A phenylalanine on one of the β-strands of the target, a SWIM-type domain-containing protein, presents its ring to a 79-residue minibinder. Around it lie aliphatic side chains and a scattering of charges.

Target sequence: MVKLKVSSQVRRKGYTIFKSNGVKIALETNERIHFNVKGENEEHFVIFDKKRKKFSCDCQFFALHEKPCSHIYAAYLFLKSSKRL

Starting binder: GEAILSKEELIRLIELAAEHFSDPEIARIFRENGIKIRFEGKDRVRIPISFLLQLFGKAPKKGRNPEVAEEILRRYRRQ

Predicted complex (target, then binder):
Amino acid sequence: MVKLKVSSQVRRKGYTIFKSNGVKIALETNERIHFNVKGENEEHFVIFDKKRKKFSCDCQFFALHEKPCSHIYAAYLFLKSSKRL
Amino acid sequence: GEAILSKEELIRLIELAAEHFSDPEIARIFRENGIKIRFEGKDRVRIPISFLLQLFGKAPKKGRNPEVAEEILRRYRRQ
């Protein structure tokens, strides 16, 4: 089972994005799911690697820390709610 | 302009990009082109040509498969 360790702030922001319908699948391939995820001023792009069970995001937080951001957490909730994890 | 691809063709293009770009880089390219993938019916995808150019125009020339990328771009480039 995929579990993400995130701060309480990341969890709260990600939950808000998910509950506001801010997560949409843009494209799905055999190996990846690509999401558009709403941010404050723009949409961000999240990729889930199905085989490795790893998320990536185009936002600065992920680029700097390589840790799950609120956009990734929102996509994670989307997949959990859809029973795709 | 926009290219019209089958869903399978777009999937193959993304799989090719994944051979040369990391997932974070692919995500950035999607964002920089304002991803506007529009499915028209079951098997048609309308996608910006700028996305195709960004995907292959910034790839390192070494270590990529340029003949496949050139074939895809040539096939769907409208002039």
């Amino acid at each position: 089972m995929v579990k993400l360790k995130v701060s309480s702030q990341v969890r709260r922001k990600g939950y808000t994005i998910f509950k506001s319908n801010g997560v949409k699948i843009a494209l799905e391939t055999n190996e990846r799911i690509h999401f558009n995820v709403k941010g404050e001023n723009e949409e961000h792009f999240v990729i889930f690697d199905k085989k490795r069970k790893k998320f990536s995001c185009d936002c600065q937080f992920f680029a700097l820390h390589e840790k799950p951001c609120s956009h990734i957490y929102a996509a994670y909730l989307f997949l959990k709610s859809s029973k795709r994890l | 302009g926009e290219a019209i691809l089958s869903k399978e063709e777009l999937i193959r293009l993304i799989e090719l990009a994944a051979e040369h770009f990391s997932d974070p880089e692919i995500a950035r390219i999607f964002r920089e082109n304002g991803i506007k993938i529009r499915f028209e019916g079951k098997d048609r995808v309308r996608i910006p040509i700028s996305f195709l150019l960004q995907l292959f125009g910034k790839a390192p020339k070494k270590g990529r498969n340029p003949e496949v990328a050139e074939e895809i771009l040539r096939r769907y480039r409208r002039q």

Every structure and every change in binding described here comes from computation, not experiment.

At the outset, the binder's first helix rests against target Leu27 and Thr29. Its second helix covers that phenylalanine, Phe45, and nearby Ile47, and forms salt bridges to target Arg32 and Glu42. Replacements are always in the binder, and each mutant is compared with the parent sequence, the best design up to that point.

The first mutant has aspartate in place of Glu15, alanine in place of Pro24 and leucine in place of Arg77. It is far inferior by the score, and no reliable complex is predicted. Of the original residues only Pro24, in the second helix, has steady contacts, with target Ser56 and Phe62. The loss cannot be assigned to any one replacement.

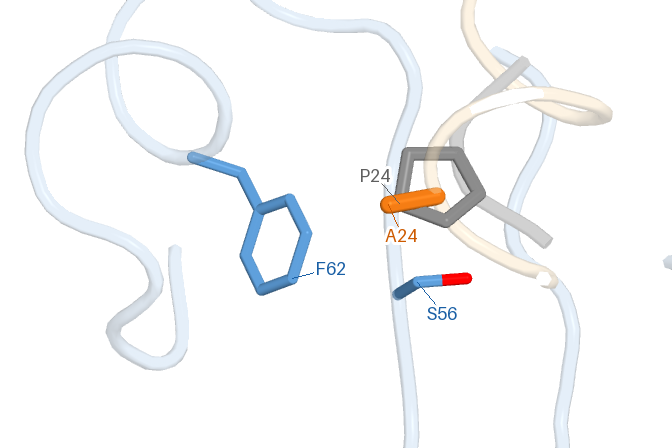
Alanine (orange) in place of Pro24 (gray), with target Ser56 and Phe62 (blue). Throughout, dashed lines are the polar contacts of just the one model drawn; the text counts only contacts that most of the models share.

With leucine in place of Ile37, predicted affinity decreases sharply and the binder's position becomes uncertain. This loop isoleucine only grazes target Ala26 and Leu27, so its contacts hardly explain the result. Its β-branched shape may help to set the loop's conformation.

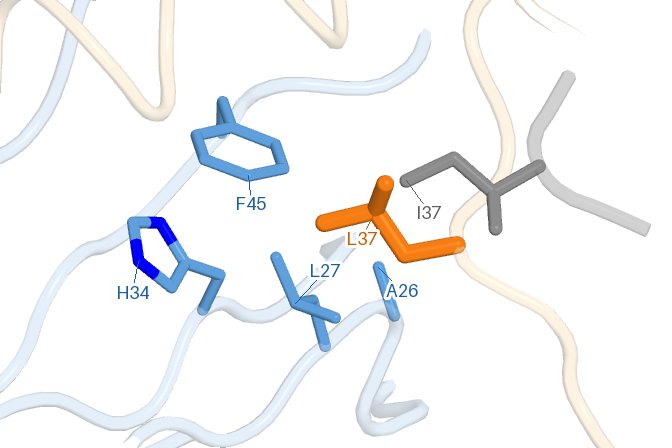
Leucine in place of Ile37, overlaid on the parent pose near target Ala26, Leu27, His34 and Phe45.

Glutamine in place of Leu10 gives a far inferior score. In the parent, this first-helix leucine lies against target Leu27, whereas the mutant has no dependable binding mode. A polar amide is probably a poor partner for that hydrocarbon side chain.

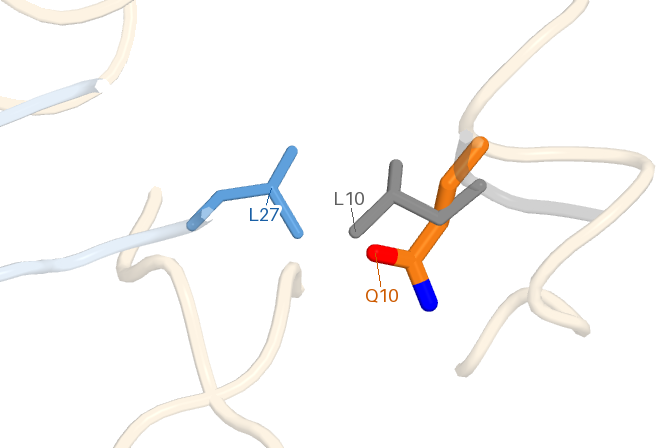
Glutamine in place of Leu10, overlaid on the parent pose beside target Leu27.

Glutamate in place of Asp23, aspartate in place of Arg28 and methionine in place of Phe30 together cause a large decrease in predicted affinity, leaving no trustworthy pose. All three lie in the second helix, where Asp23 pairs with target Arg32, Arg28 brushes Asp58, and Phe30 meets Phe45. A new acid near target Asp58 could be repelled, but the individual effects are unresolved.

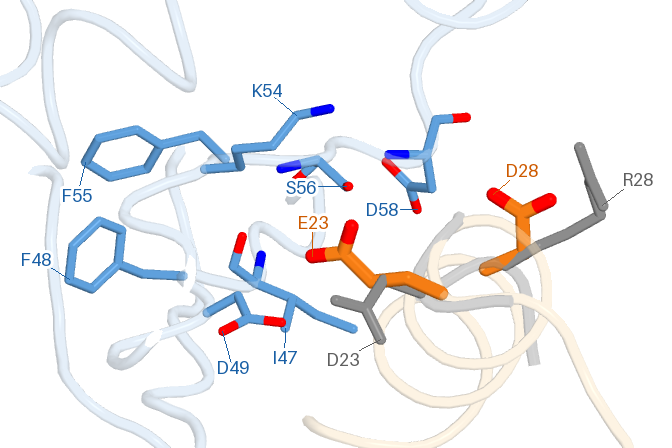
Glutamate in place of Asp23 and aspartate in place of Arg28, overlaid on the parent pose near target Ile47, Asp49, Ser56 and Asp58.

A mutant with methionine in place of Ile14, alanine in place of Pro24 and glutamine in place of Phe30 is superior by the score. Met14 keeps the contact with target Leu27 and Gln30 the one with Phe45, so that ring does not require an aromatic partner. Ala24 only skims the surface that proline touched. Elsewhere, binder Glu15 reaches target Thr29, and binder Arg38 and Arg64 form salt bridges to Glu43 and Glu31, while binder Ala27 loses touch with Ile47. The gain belongs to the set, and all three replacements enter the parent sequence.

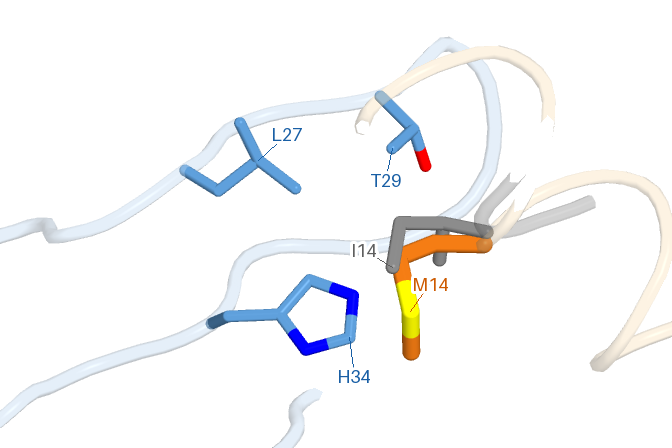
Methionine in place of Ile14, with target Leu27, Thr29 and His34.

Combining serine in place of Ile26, histidine in place of Arg31 and histidine in place of Ile35 lowers predicted affinity greatly, and no convincing complex emerges. In the parent, Ile26 covers target Ile47, Arg31 lies against Asp58, and Ile35 just reaches Phe45. Giving up hydrophobic surface and a positive charge at once could be costly on either count.

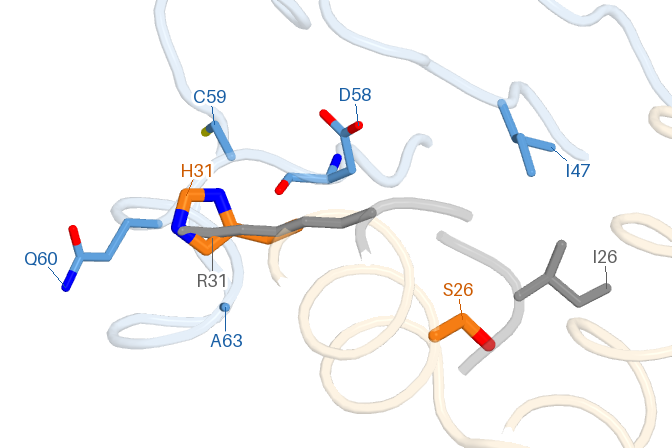
Histidine in place of Arg31 and serine in place of Ile26, with target Ile47, Asp58, Cys59 and Gln60.

Glutamate in place of Arg31, on its own, is far inferior by the score, with no settled pose. The arginine rests on target Asp58 and, in the starting design, pairs with Glu42. Reversing its charge probably turns attraction to this acidic patch into repulsion.

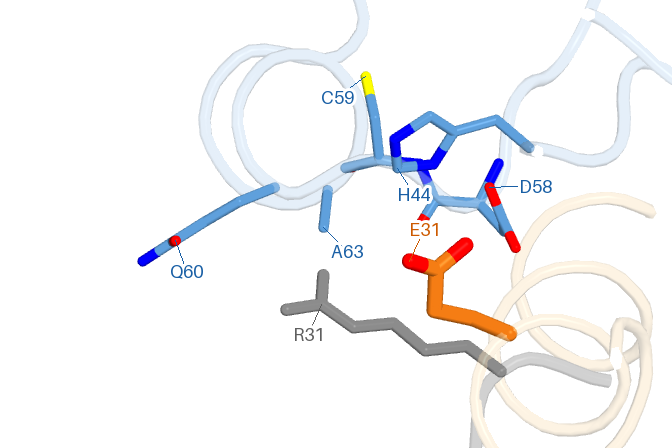
Glutamate in place of Arg31, overlaid on the parent pose near target His44, Asp58 and Gln60.

Predicted affinity decreases steeply with asparagine in place of Glu15, lysine in place of Asp23 and phenylalanine in place of Ile37. The original residues touch target Thr29, Arg32 and Ala26, respectively, and the mutant cannot be placed with confidence. Lysine would face Arg32 with a like charge, but position 37 has already proved sensitive, so the cause remains open.

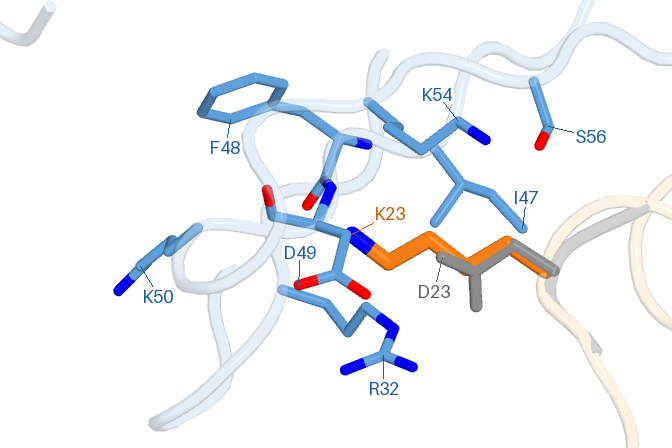
Lysine in place of Asp23, overlaid on the parent pose near target Arg32, Ile47 and Asp49.

With leucine in place of Ala27, predicted affinity increases. The alanine, in the second helix, touches only target Asp58, whereas leucine also reaches Phe45, Ile47, Ser56 and Cys57. The larger side chain appears to fill space left empty over the strands, burying nonpolar surface on both partners. It is carried into the parent sequence.

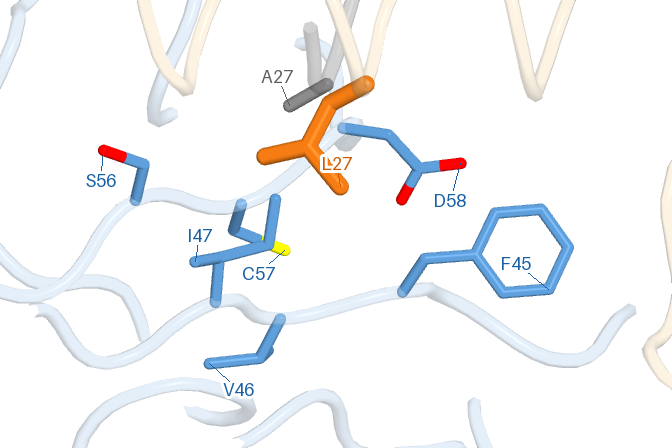
Leucine in place of Ala27, with target Phe45, Val46, Ile47, Ser56, Cys57 and Asp58.

Valine in place of Ile35 is superior by the score. Both side chains make only glancing contact with target Phe45, but the backbone of binder Ile37 now forms a hydrogen bond to target Asn36. The smaller residue may let the loop settle against the strand, and it is retained in the parent sequence.

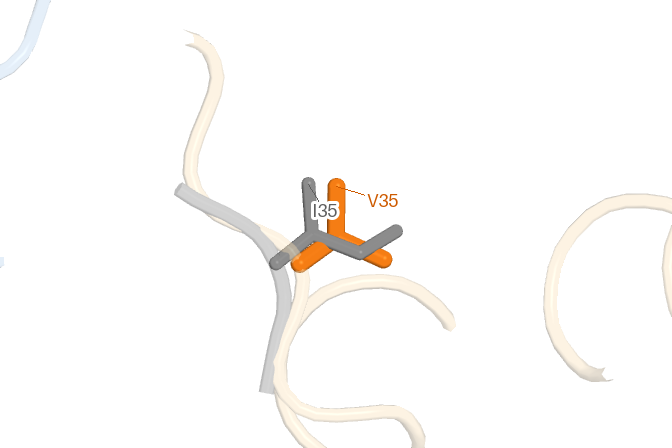
Valine in place of Ile35, with no target residue near enough to be drawn.

Aspartate in place of Glu15, now tested alone, leaves predicted affinity essentially unchanged. Packing against target Thr29 gives way to hydrogen bonds with Thr29 and Asn30, while binder Ala18 loses its contact with Arg32. These changes may offset one another, and the parent keeps glutamate.

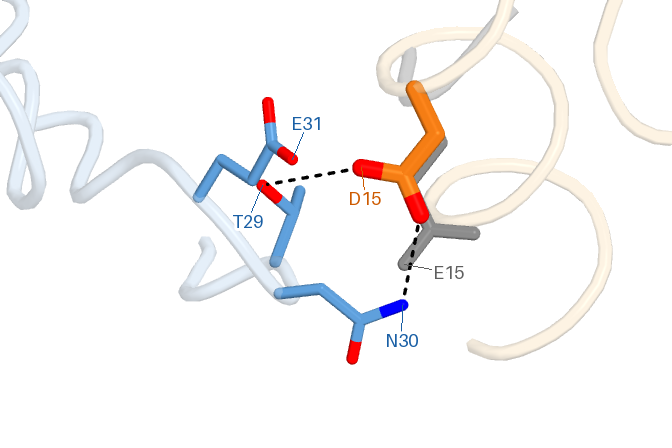
Aspartate in place of Glu15, with target Thr29, Asn30 and Glu31.

The score is much the same with glutamate in place of Gly41. Neither residue makes a lasting contact with the target from this loop position, which presumably explains the indifference. Glycine stays.

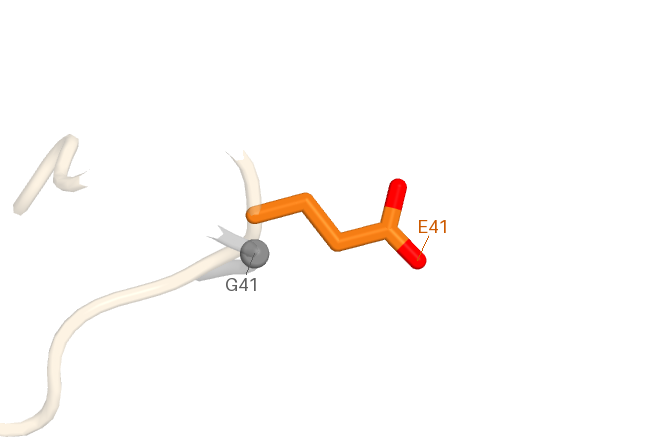
Glutamate in place of Gly41, with no target residue within drawing range.

Leucine in place of Phe39 makes little difference to predicted affinity. The shorter loop side chain loses the ring's contact with target Leu27, while binder Lys36 gains one with Phe45. The aromatic contact seems dispensable, although the parent retains it.

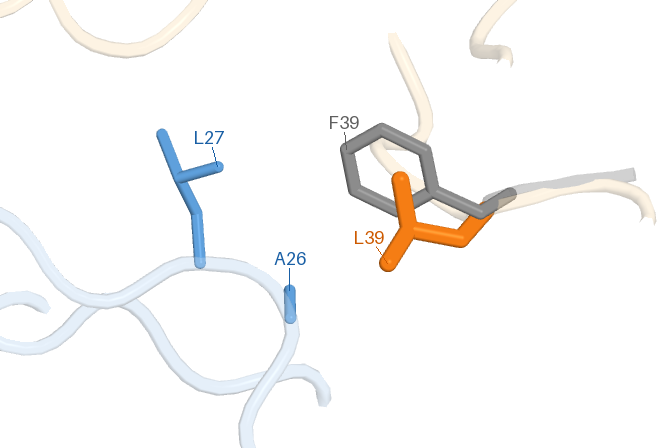
Leucine in place of Phe39, with target Ala26 and Leu27.

A mutant carrying isoleucine in place of binder Leu27, methionine in place of Ile37 and glutamine in place of Arg38 is inferior by the score. Isoleucine touches the same target residues as leucine. In the loop, however, Met37 lacks the backbone hydrogen bond to target Asn36, and Gln38 cannot keep the salt bridge to Glu43. New contacts from binder Met14 to His34 and from Arg31 to Phe45 do not compensate. The loop is the likelier source of the decline, though no replacement is isolated.

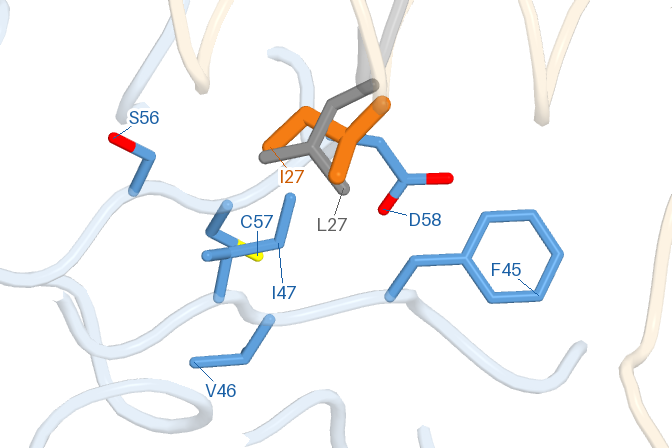
Isoleucine in place of binder Leu27, with target Phe45, Ile47, Ser56, Cys57 and Asp58.

Methionine in place of Leu10 is about level with the parent by the score and is not adopted. Like leucine, it lies against target Leu27. Set beside the glutamine mutant, this suggests that nonpolar character matters more here than exact shape.

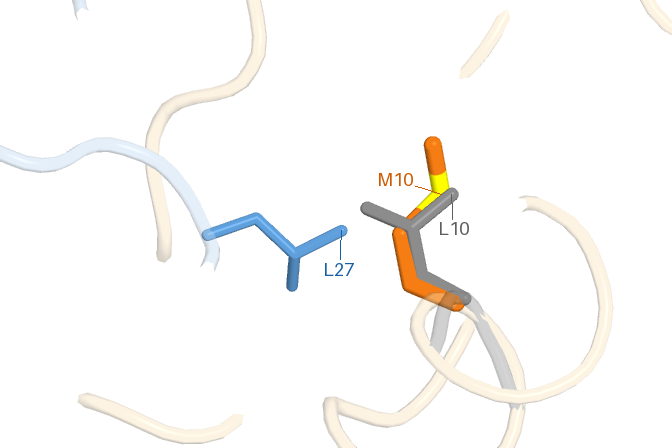
Methionine in place of Leu10, beside target Leu27.

With glutamine in place of Val35, predicted affinity decreases. The faint contact with target Phe45 persists, but binder Ala18 parts from Arg32 and binder Arg38 loses its salt bridge to Glu43. A longer, polar residue may shift the loop, consistent with valine's advantage over isoleucine.

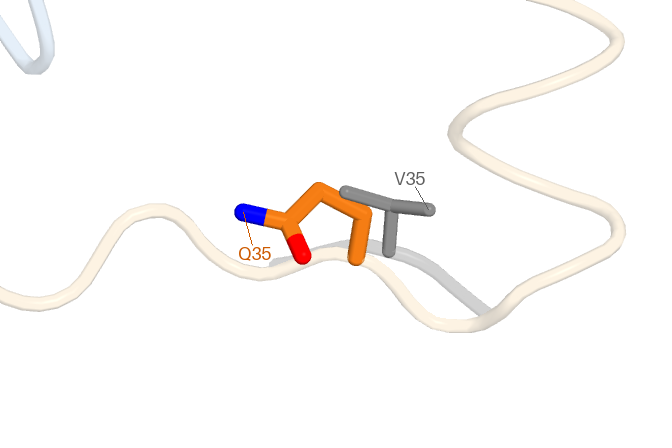
Glutamine in place of Val35, with no target residue close enough to appear.

The best design overall is the parent sequence bearing Met14, Ala24, Leu27, Gln30 and Val35. It is far superior to the starting binder by the score, and its interface is predicted with confidence.

Final binder: GEAILSKEELIRLMELAAEHFSDAEILRIQRENGVKIRFEGKDRVRIPISFLLQLFGKAPKKGRNPEVAEEILRRYRRQ

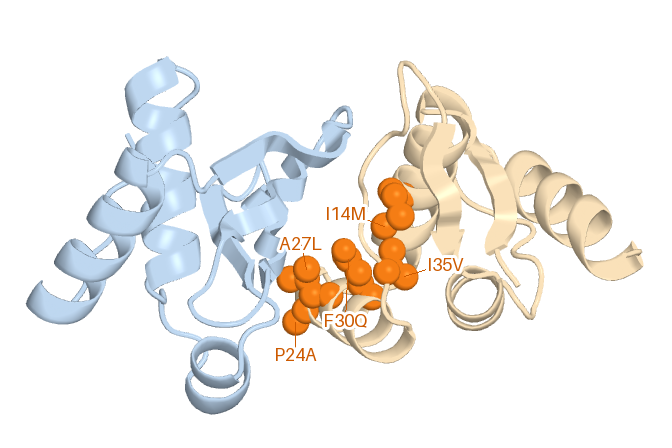
The final complex, with the target in pale blue, the binder in pale orange and the side chains that differ from the start as orange spheres.

The predictions favor a binder that covers two hydrophobic patches on this target. Over target Phe45 and Ile47, they favor a leucine-sized side chain at binder position 27, flanked in the best design by Ile26 and Gln30. Against target Leu27, they favor leucine or methionine at position 10, accompanied by Ile11 and Met14. Complementary charges border these patches: binder Arg31 meets target Glu42 and Asp58, binder Asp23 meets Arg32, and binder Arg38 meets Glu43, although only position 31 is tested alone.

In the loop, the modelled preference is for a small nonpolar residue at position 35 and isoleucine at 37, whose backbone bonds to target Asn36. Positions 15, 39 and 41 tolerate the single replacements tried. The predictions argue against glutamine at 10 or 35, an acid at 31, and even the seemingly conservative leucine at 37.